Mutating a nanobody against ORF41

The surface of ORF41 that this nanobody covers runs along a helix where acidic side chains sit among hydrophobic and small polar ones. It spreads onto neighbouring loops and out along the C-terminal tail.

The target sequence: MEFPGADKVIVLDTAVGGGKMKHLALRKPMPGDLRGLKLLDVIQMDAGAVANLVPRIALNGFTAQHFYQLEPADLLEVMTEVATFFTKEQLPTQ

The starting nanobody: DVQLQASGGGSVQAGGSLRLSCVASQNISDFLVMGWYRQVPGSQRERVALIFEEAPYAAGSVEGRFTISRDNAKNSIYLQMNNLKPEDSAVYYCRALMLVDYWGQGTQVTVSS

Folding the sequences together gives this model.
């Protein structure tokens, strides 16, 4: 599956949108995508904040309605990946 | 710096079990989410199981076979892997997230048919 321009692609365990949406393809957020949102709410995995942000950065037509259909395991994964756009990654040191 | 040390991988025949451990260099109660991911060469890294507080969430492909758990006293999370299949062969990485997204070095799991 190819999603040009996506920085992250999440494969859901349980499709949403009546079975039609199995993927969430996200581009990197820009400052304008956060207008009206608190960054700390996104980093702390506030579901309402993430539900508002996701459609702004989704490349494959993923909506807030799809977000509210996510099963708990998929929800946690989506919120984790969205939050990590705003965190530094630290790889292991030897 | 936080260090995550993954261990417990190895070779096992199909139907066998392994237990992976990930030891953190700091108190694991500080992390928002911890978990295990796996990757085979040429594929994207995939979620295996996440734990938020004490609540475990396994990926559908391993549900009922793999269990994530945590032991705050030992600063560790574990992945109990039962009824292993050849398609479970991968490098398994632990992850810990708070304001920084920490990854372990990985531990190889090889399941022969």
């Amino acid at each position: 599956m190819e999603f040009p321009g996506a920085d992250k692609v999440i494969v859901l365990d349980t499709a949403v949108g009546g079975g039609k949406m199995k993927h969430l393809a996200l581009r990197k957020p820009m400052p304008g995508d956060l207008r009206g949102l608190k960054l700390l709410d996104v980093i702390q995995m506030d579901a309402g904040a993430v539900a508002n942000l996701v459609p702004r950065i989704a490349l494959n037509g993923f909506t807030a309605q799809h977000f509210y259909q996510l099963e708990p395991a998929d929800l946690l994964e989506v919120m984790t990946e969205v939050a990590t756009f705003f965190t530094k990654e630290q790889l292991p040191t030897q | 710096d936080v260090q995550l040390q993954a261990s417990g991988g190895g070779s096992v025949q199909a139907g066998g079990s392994l237990r992976l451990s990930c030891v953190a260099s700091q108190n694991i109660s500080d992390f928002l989410v911890m978990g295990w991911y796996r990757q085979v060469p040429g594929s994207q890294r995939e979620r295996v199981a996440l734990i938020f507080e004490e609540a475990p969430y396994a990926a559908g492909s391993v549900e009922g076979r793999f269990t994530i758990s945590r032991d705050n006293a030992k600063n560790s999370i574990y992945l109990q892997m039962n009824n292993l299949k050849p398609e479970d062969s991968a490098v398994y990485y632990c992850r810990a997230l708070m304001l920084v997204d920490y990854w372990g070095q990985g531990t190889q799991v090889t399941v022969s048919s």

Residues are numbered sequentially along each chain, without an antibody numbering scheme. Structures and outcomes alike are computed, so every statement about binding is a prediction from a modelled interface and not a measurement.

At the start, the binder's Arg47 forms salt bridges with the target's Asp13, Asp74 and Glu77, while its CDR2 loop covers the target's Leu76. CDR3 and the framework after it follow the helix into the tail. Every mutation is in the binder, and each mutant is compared with its parent, the best design so far.

If the binder is given leucine in place of Asp101, in CDR3, it is predicted to bind far worse. The aspartate rests against the target's Thr84, makes backbone hydrogen bonds with Lys88 and Gln90, and lies near the like charge of Glu89. Removing that repulsion looks attractive, yet the mutant cannot be placed reliably on the target. This partly polar site may suit a greasy side chain poorly.

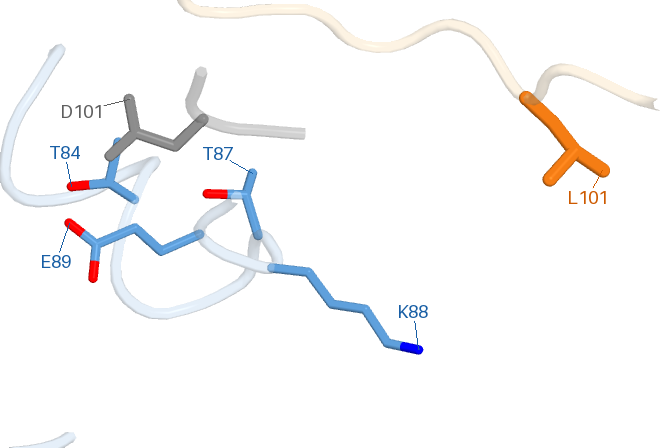
Leucine in place of Asp101, laid onto the parent's pose near the target's Thr84, Lys88 and Glu89, with the old side chain gray, the new one orange and target residues blue. Only one of the repeated predictions is pictured each time, with dashes for its possible hydrogen bonds; some don't hold up in repeat predictions, and the text doesn't count them.

There is reason to expect that proline in place of Leu32 (CDR1), with glycine in place of Ala58 (CDR2), makes binding weaker. Leu32 lies against the target's Gln44 and Met45, whereas proline keeps no consistent contact. Position 58 only grazes the target's Asp13 and Ala73 either way. The lost packing is a plausible cause, but both mutations also alter backbone flexibility.

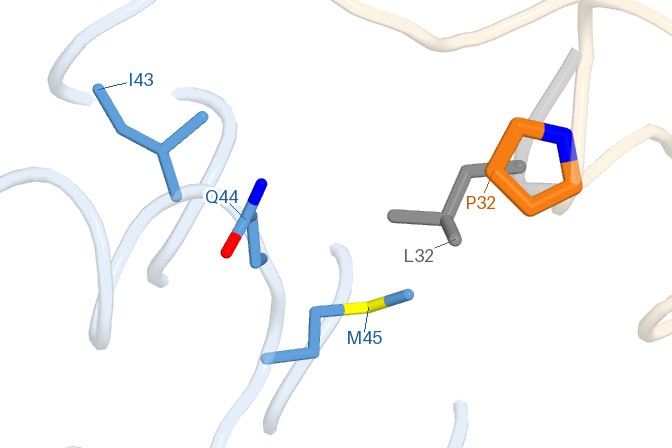
Proline in place of Leu32, by the target's Ile43, Gln44 and Met45.

Once tyrosine alone is put in place of Leu32, the binder is predicted to grip about as tightly as the parent, which stays. The ring merely brushes the target's Ile43, Gln44 and Met45, so the leucine's closer fit appears dispensable.

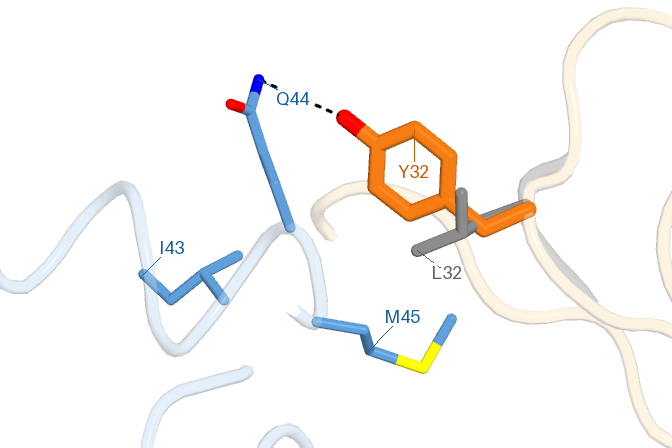
Tyrosine in place of Leu32, by the target's Ile43, Gln44 and Met45.

Arginine in place of Ala59, in CDR2, is a probable wash. Alanine hardly reaches the target's Asp13, while arginine hydrogen-bonds to the backbone of Val11. An exposed hydrogen bond often only replaces one with water, which may be why the mutant does not displace the parent.

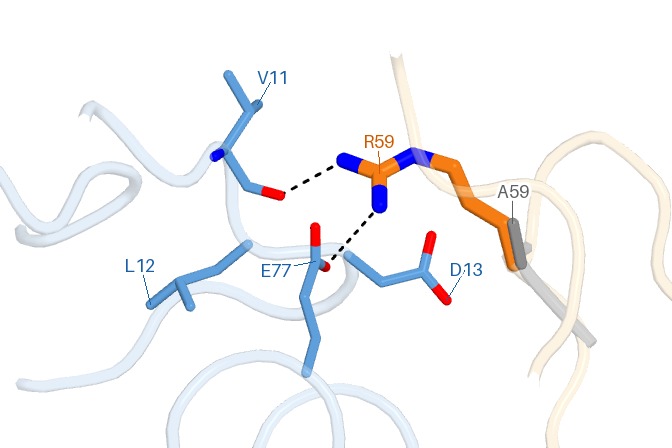
Arginine in place of Ala59, by the target's Val11, Asp13 and Glu77.

Given valine in place of Leu50 (CDR2) and histidine in place of Tyr102 (CDR3), the binder is expected to bind no differently. Leucine leans on the target's Leu76 and Glu77, and the shorter valine keeps only Leu76. Histidine sits against the target's Gln90 as tyrosine does and adds a hydrogen bond to it, while the binder's Val2 loses its backbone hydrogen bond to that residue. Gains and losses may cancel, and neither mutation is kept.

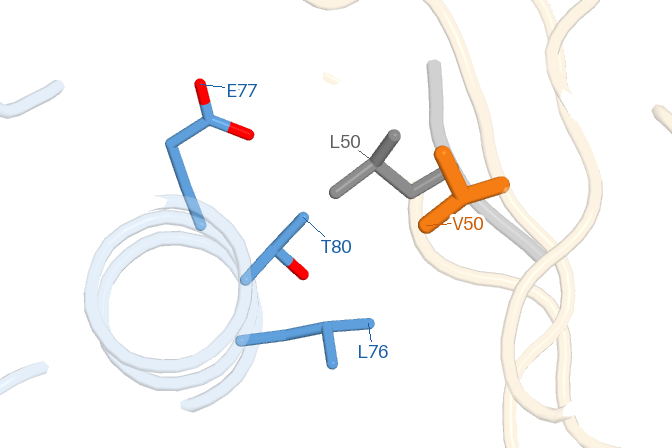
Valine in place of Leu50, by the target's Leu76, Glu77 and Thr80.

There is reason to expect that phenylalanine in place of Leu32, with tryptophan in place of Tyr102, makes binding much weaker. The parent's residues meet the target's Gln44 and Met45 on one side and Gln90 on the other, but the mutant has no dependable bound position. Tyrosine's tolerance at 32 casts suspicion on the bulky tryptophan, though this pair cannot settle the matter.

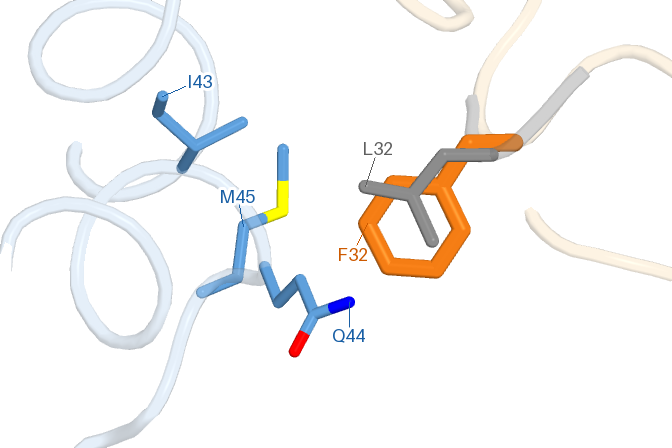
Phenylalanine in place of Leu32, by the target's Ile43, Gln44 and Met45.

With tyrosine in place of Arg95, in CDR3, the binder is predicted to grip far more loosely. Arginine forms a salt bridge with the target's Glu81, which a neutral ring cannot reproduce, and no convincing complex emerges. The charge pair probably helps anchor CDR3 on the helix.

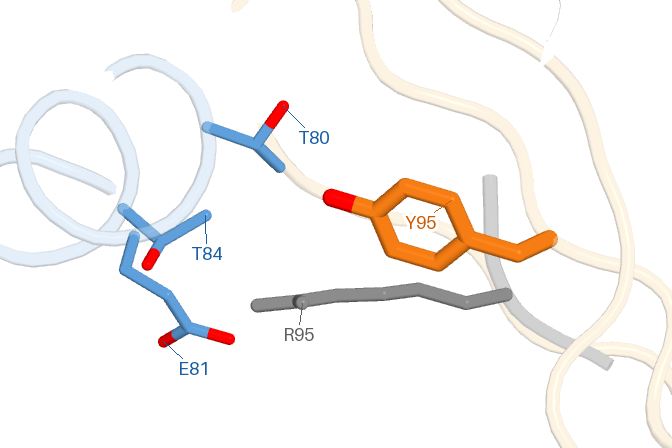
Tyrosine in place of Arg95, by the target's Thr80, Glu81 and Thr84.

Phenylalanine in place of Tyr102 is a probable impairment. Both rings lie against the target's Gln90, so the contacts do not explain the drop. Only a hydroxyl is removed, hinting that some polarity is useful here.

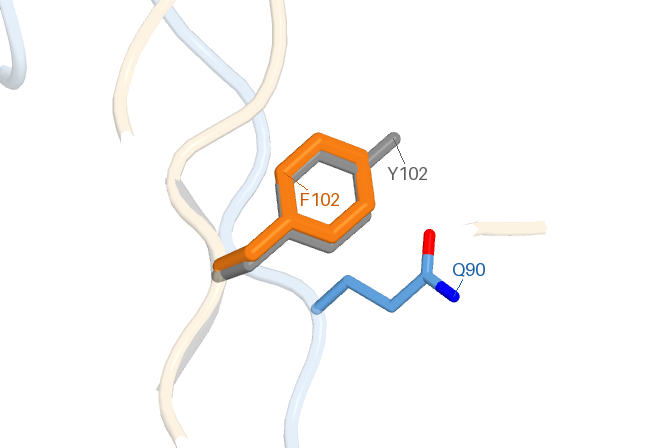
Phenylalanine in place of Tyr102, by the target's Gln90.

If the binder receives proline in place of Leu32 and leucine in place of Asp101, it is predicted to bind far worse. Its placement becomes uncertain, so the parent's contacts with the target's Met45 and tail cannot be followed. Leu101 alone has a similar effect, and proline evidently offers no rescue.

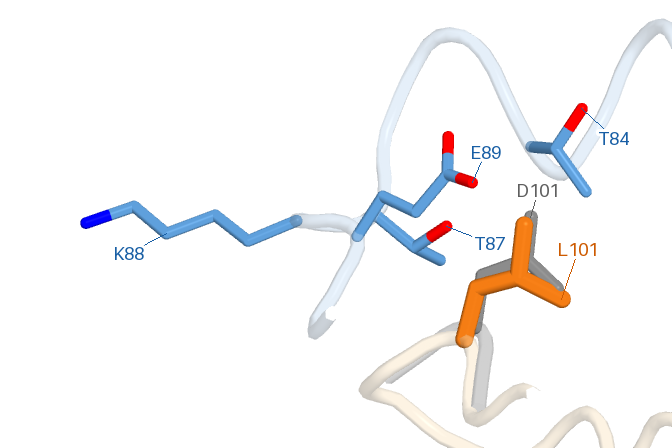
Leucine in place of Asp101, by the target's Thr84, Thr87, Lys88 and Glu89.

There is reason to expect that histidine in place of Leu50 makes binding much weaker. Leucine fits against the target's Leu76 and Glu77, whereas the histidine mutant finds no trustworthy arrangement. Since valine is tolerated in its paired mutant, the site seems to want a compact aliphatic group and not a polar ring.

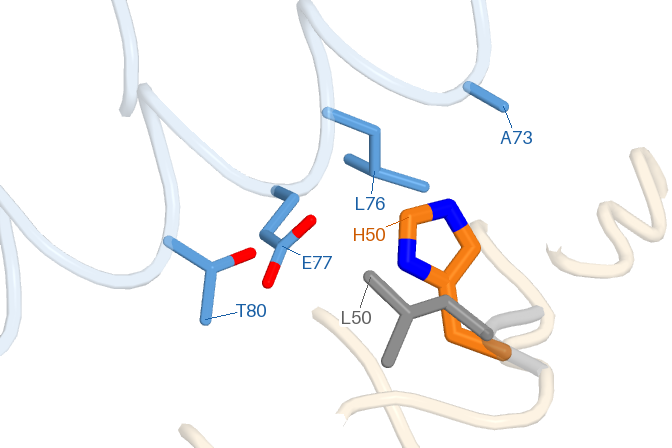
Histidine in place of Leu50, laid onto the parent's pose near the target's Ala73, Leu76, Glu77 and Thr80.

Once proline replaces Ala58 and leucine replaces Asp101, the binder is expected to hold on far more loosely. Ala58 has only glancing contact with the target's Asp13 and Ala73, and the new complex is too uncertain to read. Leu101 could account for the whole loss, so this says little about the proline.

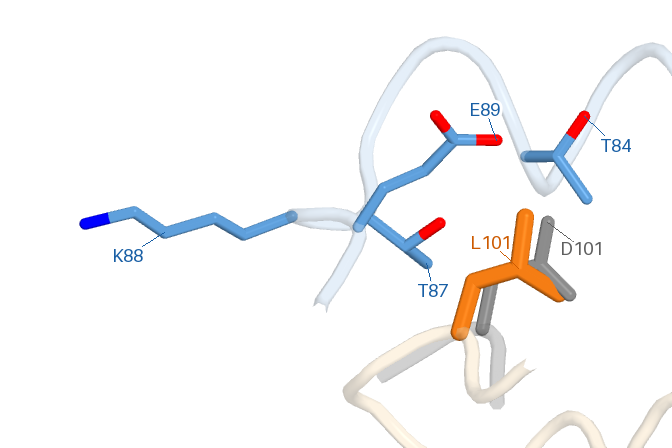
Leucine in place of Asp101, by the target's Thr84, Thr87, Lys88 and Glu89.

Proline in place of Ala58, with threonine in place of Leu99 in CDR3, is a probable improvement. Proline skims the target's Asp13 and Ala73 as alanine does, and threonine stays loosely by the target's Thr87 and Lys88 while giving up leucine's faint contact with Ile43. Elsewhere, the binder's Tyr37 gains a hydrogen bond to the target's Glu77, and its Leu32 eases off the target's Gln44. Proline may stiffen CDR2 and threonine may suit polar surroundings, but neither can be credited alone. Both are carried into the new parent.

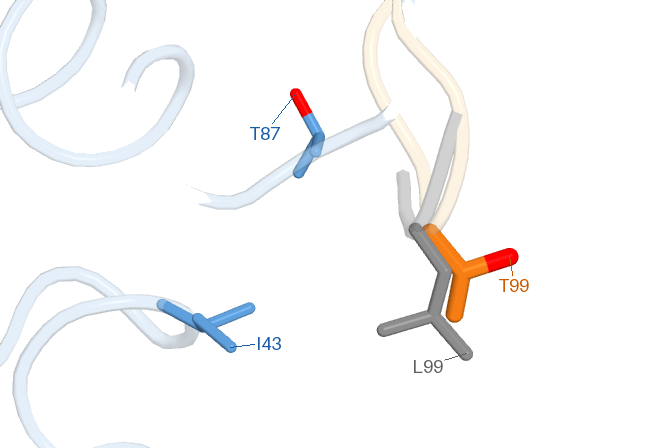
Threonine in place of Leu99, by the target's Ile43 and Thr87.

If this parent is given arginine in place of Phe52, in CDR2, it is predicted to bind better. Arginine rests on the target's Leu76 just as phenylalanine does, and the binder's Val33 now reaches Leu76 too. No salt bridge appears at 52. The flexible chain may make room for closer packing, and its charge may suit the generally acidic surface. This mutant becomes the parent.

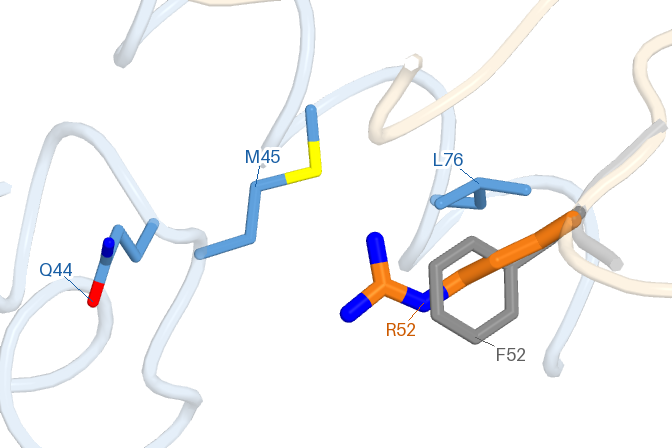
Arginine in place of Phe52, by the target's Gln44, Met45 and Leu76.

There is reason to expect that lysine in place of Arg52 makes binding neither stronger nor weaker. It keeps the contact with the target's Leu76, suggesting that a long, positively tipped chain matters more than arginine's particular head group. Arg52 stays.

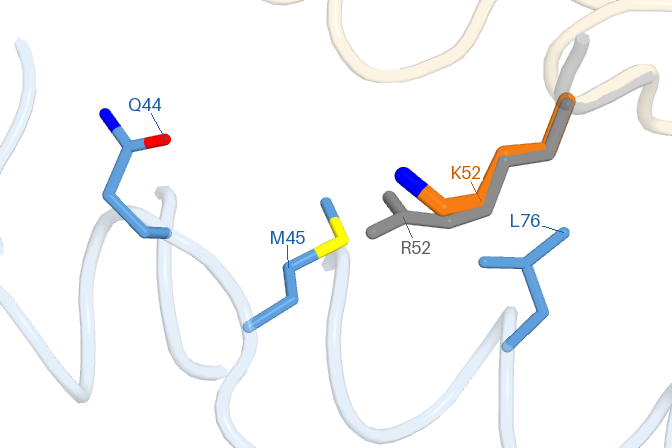
Lysine in place of Arg52, by the target's Gln44, Met45 and Leu76.

With methionine in place of Leu32 and threonine in place of Val33, both in CDR1, the binder is predicted to grip far more loosely. Position 32 remains marginal, but valine's snug contact with the target's Met45 and Leu76 fades to a light touch. A new hydrogen bond from the binder's Gln44 to the backbone of the target's Val9 does not compensate. A hydroxyl between hydrophobic partners is the likelier culprit, although it is not tested alone.

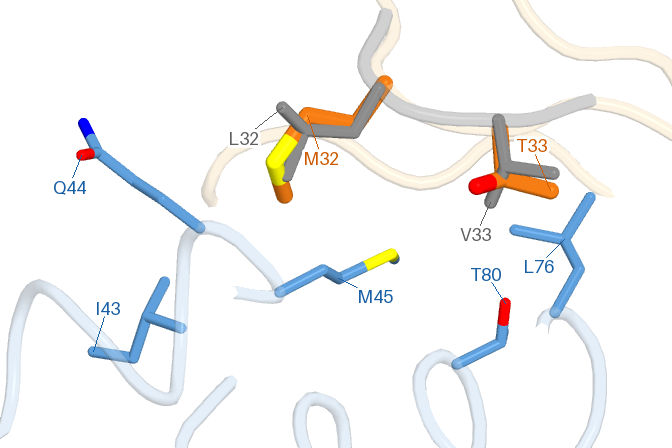
Methionine in place of Leu32 and threonine in place of Val33, by the target's Gln44, Met45, Leu76 and Thr80.

Arginine in place of Leu50 is a probable large impairment. Leucine's fit against the target's Leu76 and Glu77 gives way to an unresolved complex. Despite the acids nearby, the site seems too confined or too hydrophobic for a long charged chain.

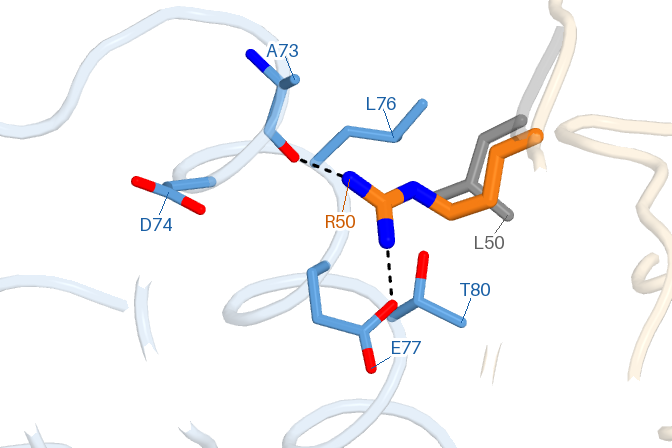
Arginine in place of Leu50, by the target's Asp74, Leu76 and Glu77.

Given arginine in place of Leu50 and serine in place of Thr99, the binder is expected to bind far worse. Again it has no reliable placement. Thr99 only brushes the target's Thr87 and Lys88, and Arg50 alone does comparable damage, so serine's own effect is unknown.

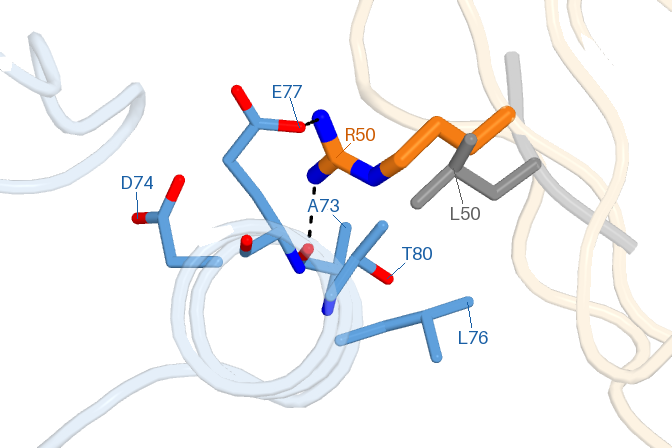
Arginine in place of Leu50, by the target's Ala73, Leu76, Glu77 and Thr80.

There is reason to expect that leucine in place of Asp101, now on the current parent, makes binding weaker. This time the complex is readable: leucine keeps the backbone hydrogen bonds to the target's Lys88 and Gln90 and lies against Thr84 and Glu89. However, the binder's Leu97 loses the target's Thr80, and its Trp103 loses the target's Leu91. Relieving the charge repulsion apparently costs packing on either side, and Asp101 stays.

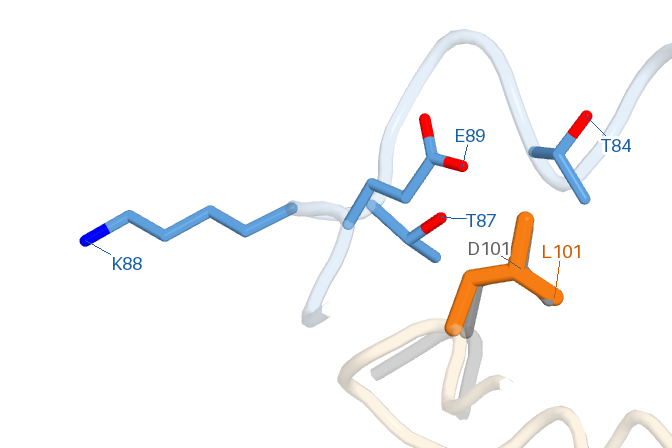
Leucine in place of Asp101, by the target's Thr84, Thr87, Lys88 and Glu89.

The best design overall carries Arg52, Pro58 and Thr99. It has a confidently modelled interface and is predicted to bind far better than the start.

Its sequence: DVQLQASGGGSVQAGGSLRLSCVASQNISDFLVMGWYRQVPGSQRERVALIREEAPYPAGSVEGRFTISRDNAKNSIYLQMNNLKPEDSAVYYCRALMTVDYWGQGTQVTVSS

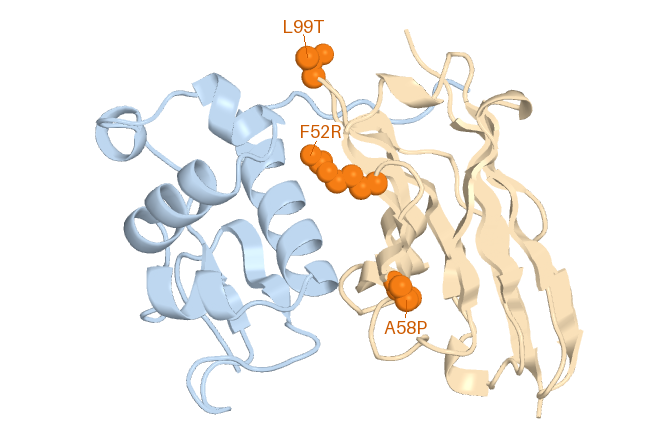
The final complex, with the target pale blue, the binder pale orange and the side chains that differ from the start as orange spheres.

On this target, the predictions favor positive partners for the acidic residues: the binder's Arg95 for Glu81, and its Arg47, never mutated here, for Asp13, Asp74 and Glu77. Around the target's Met45 and Leu76, they favor compact hydrophobic side chains at binder positions 33 and 50, with arginine or lysine at 52. The binder's Tyr57 and Leu97 extend the packing along the helix.

Along the tail, the models favor keeping the binder's Asp101, Tyr102 and Trp103, with backbone hydrogen bonds from 101 and 103 securing the target's Lys88 and Gln90. Pro58 and Thr99 are favored as a pair, while positions 32 and 59 allow some variation. The predictions argue against histidine or arginine at 50, tyrosine at 95, leucine at 101, phenylalanine at 102 and, more tentatively, a polar residue at 33.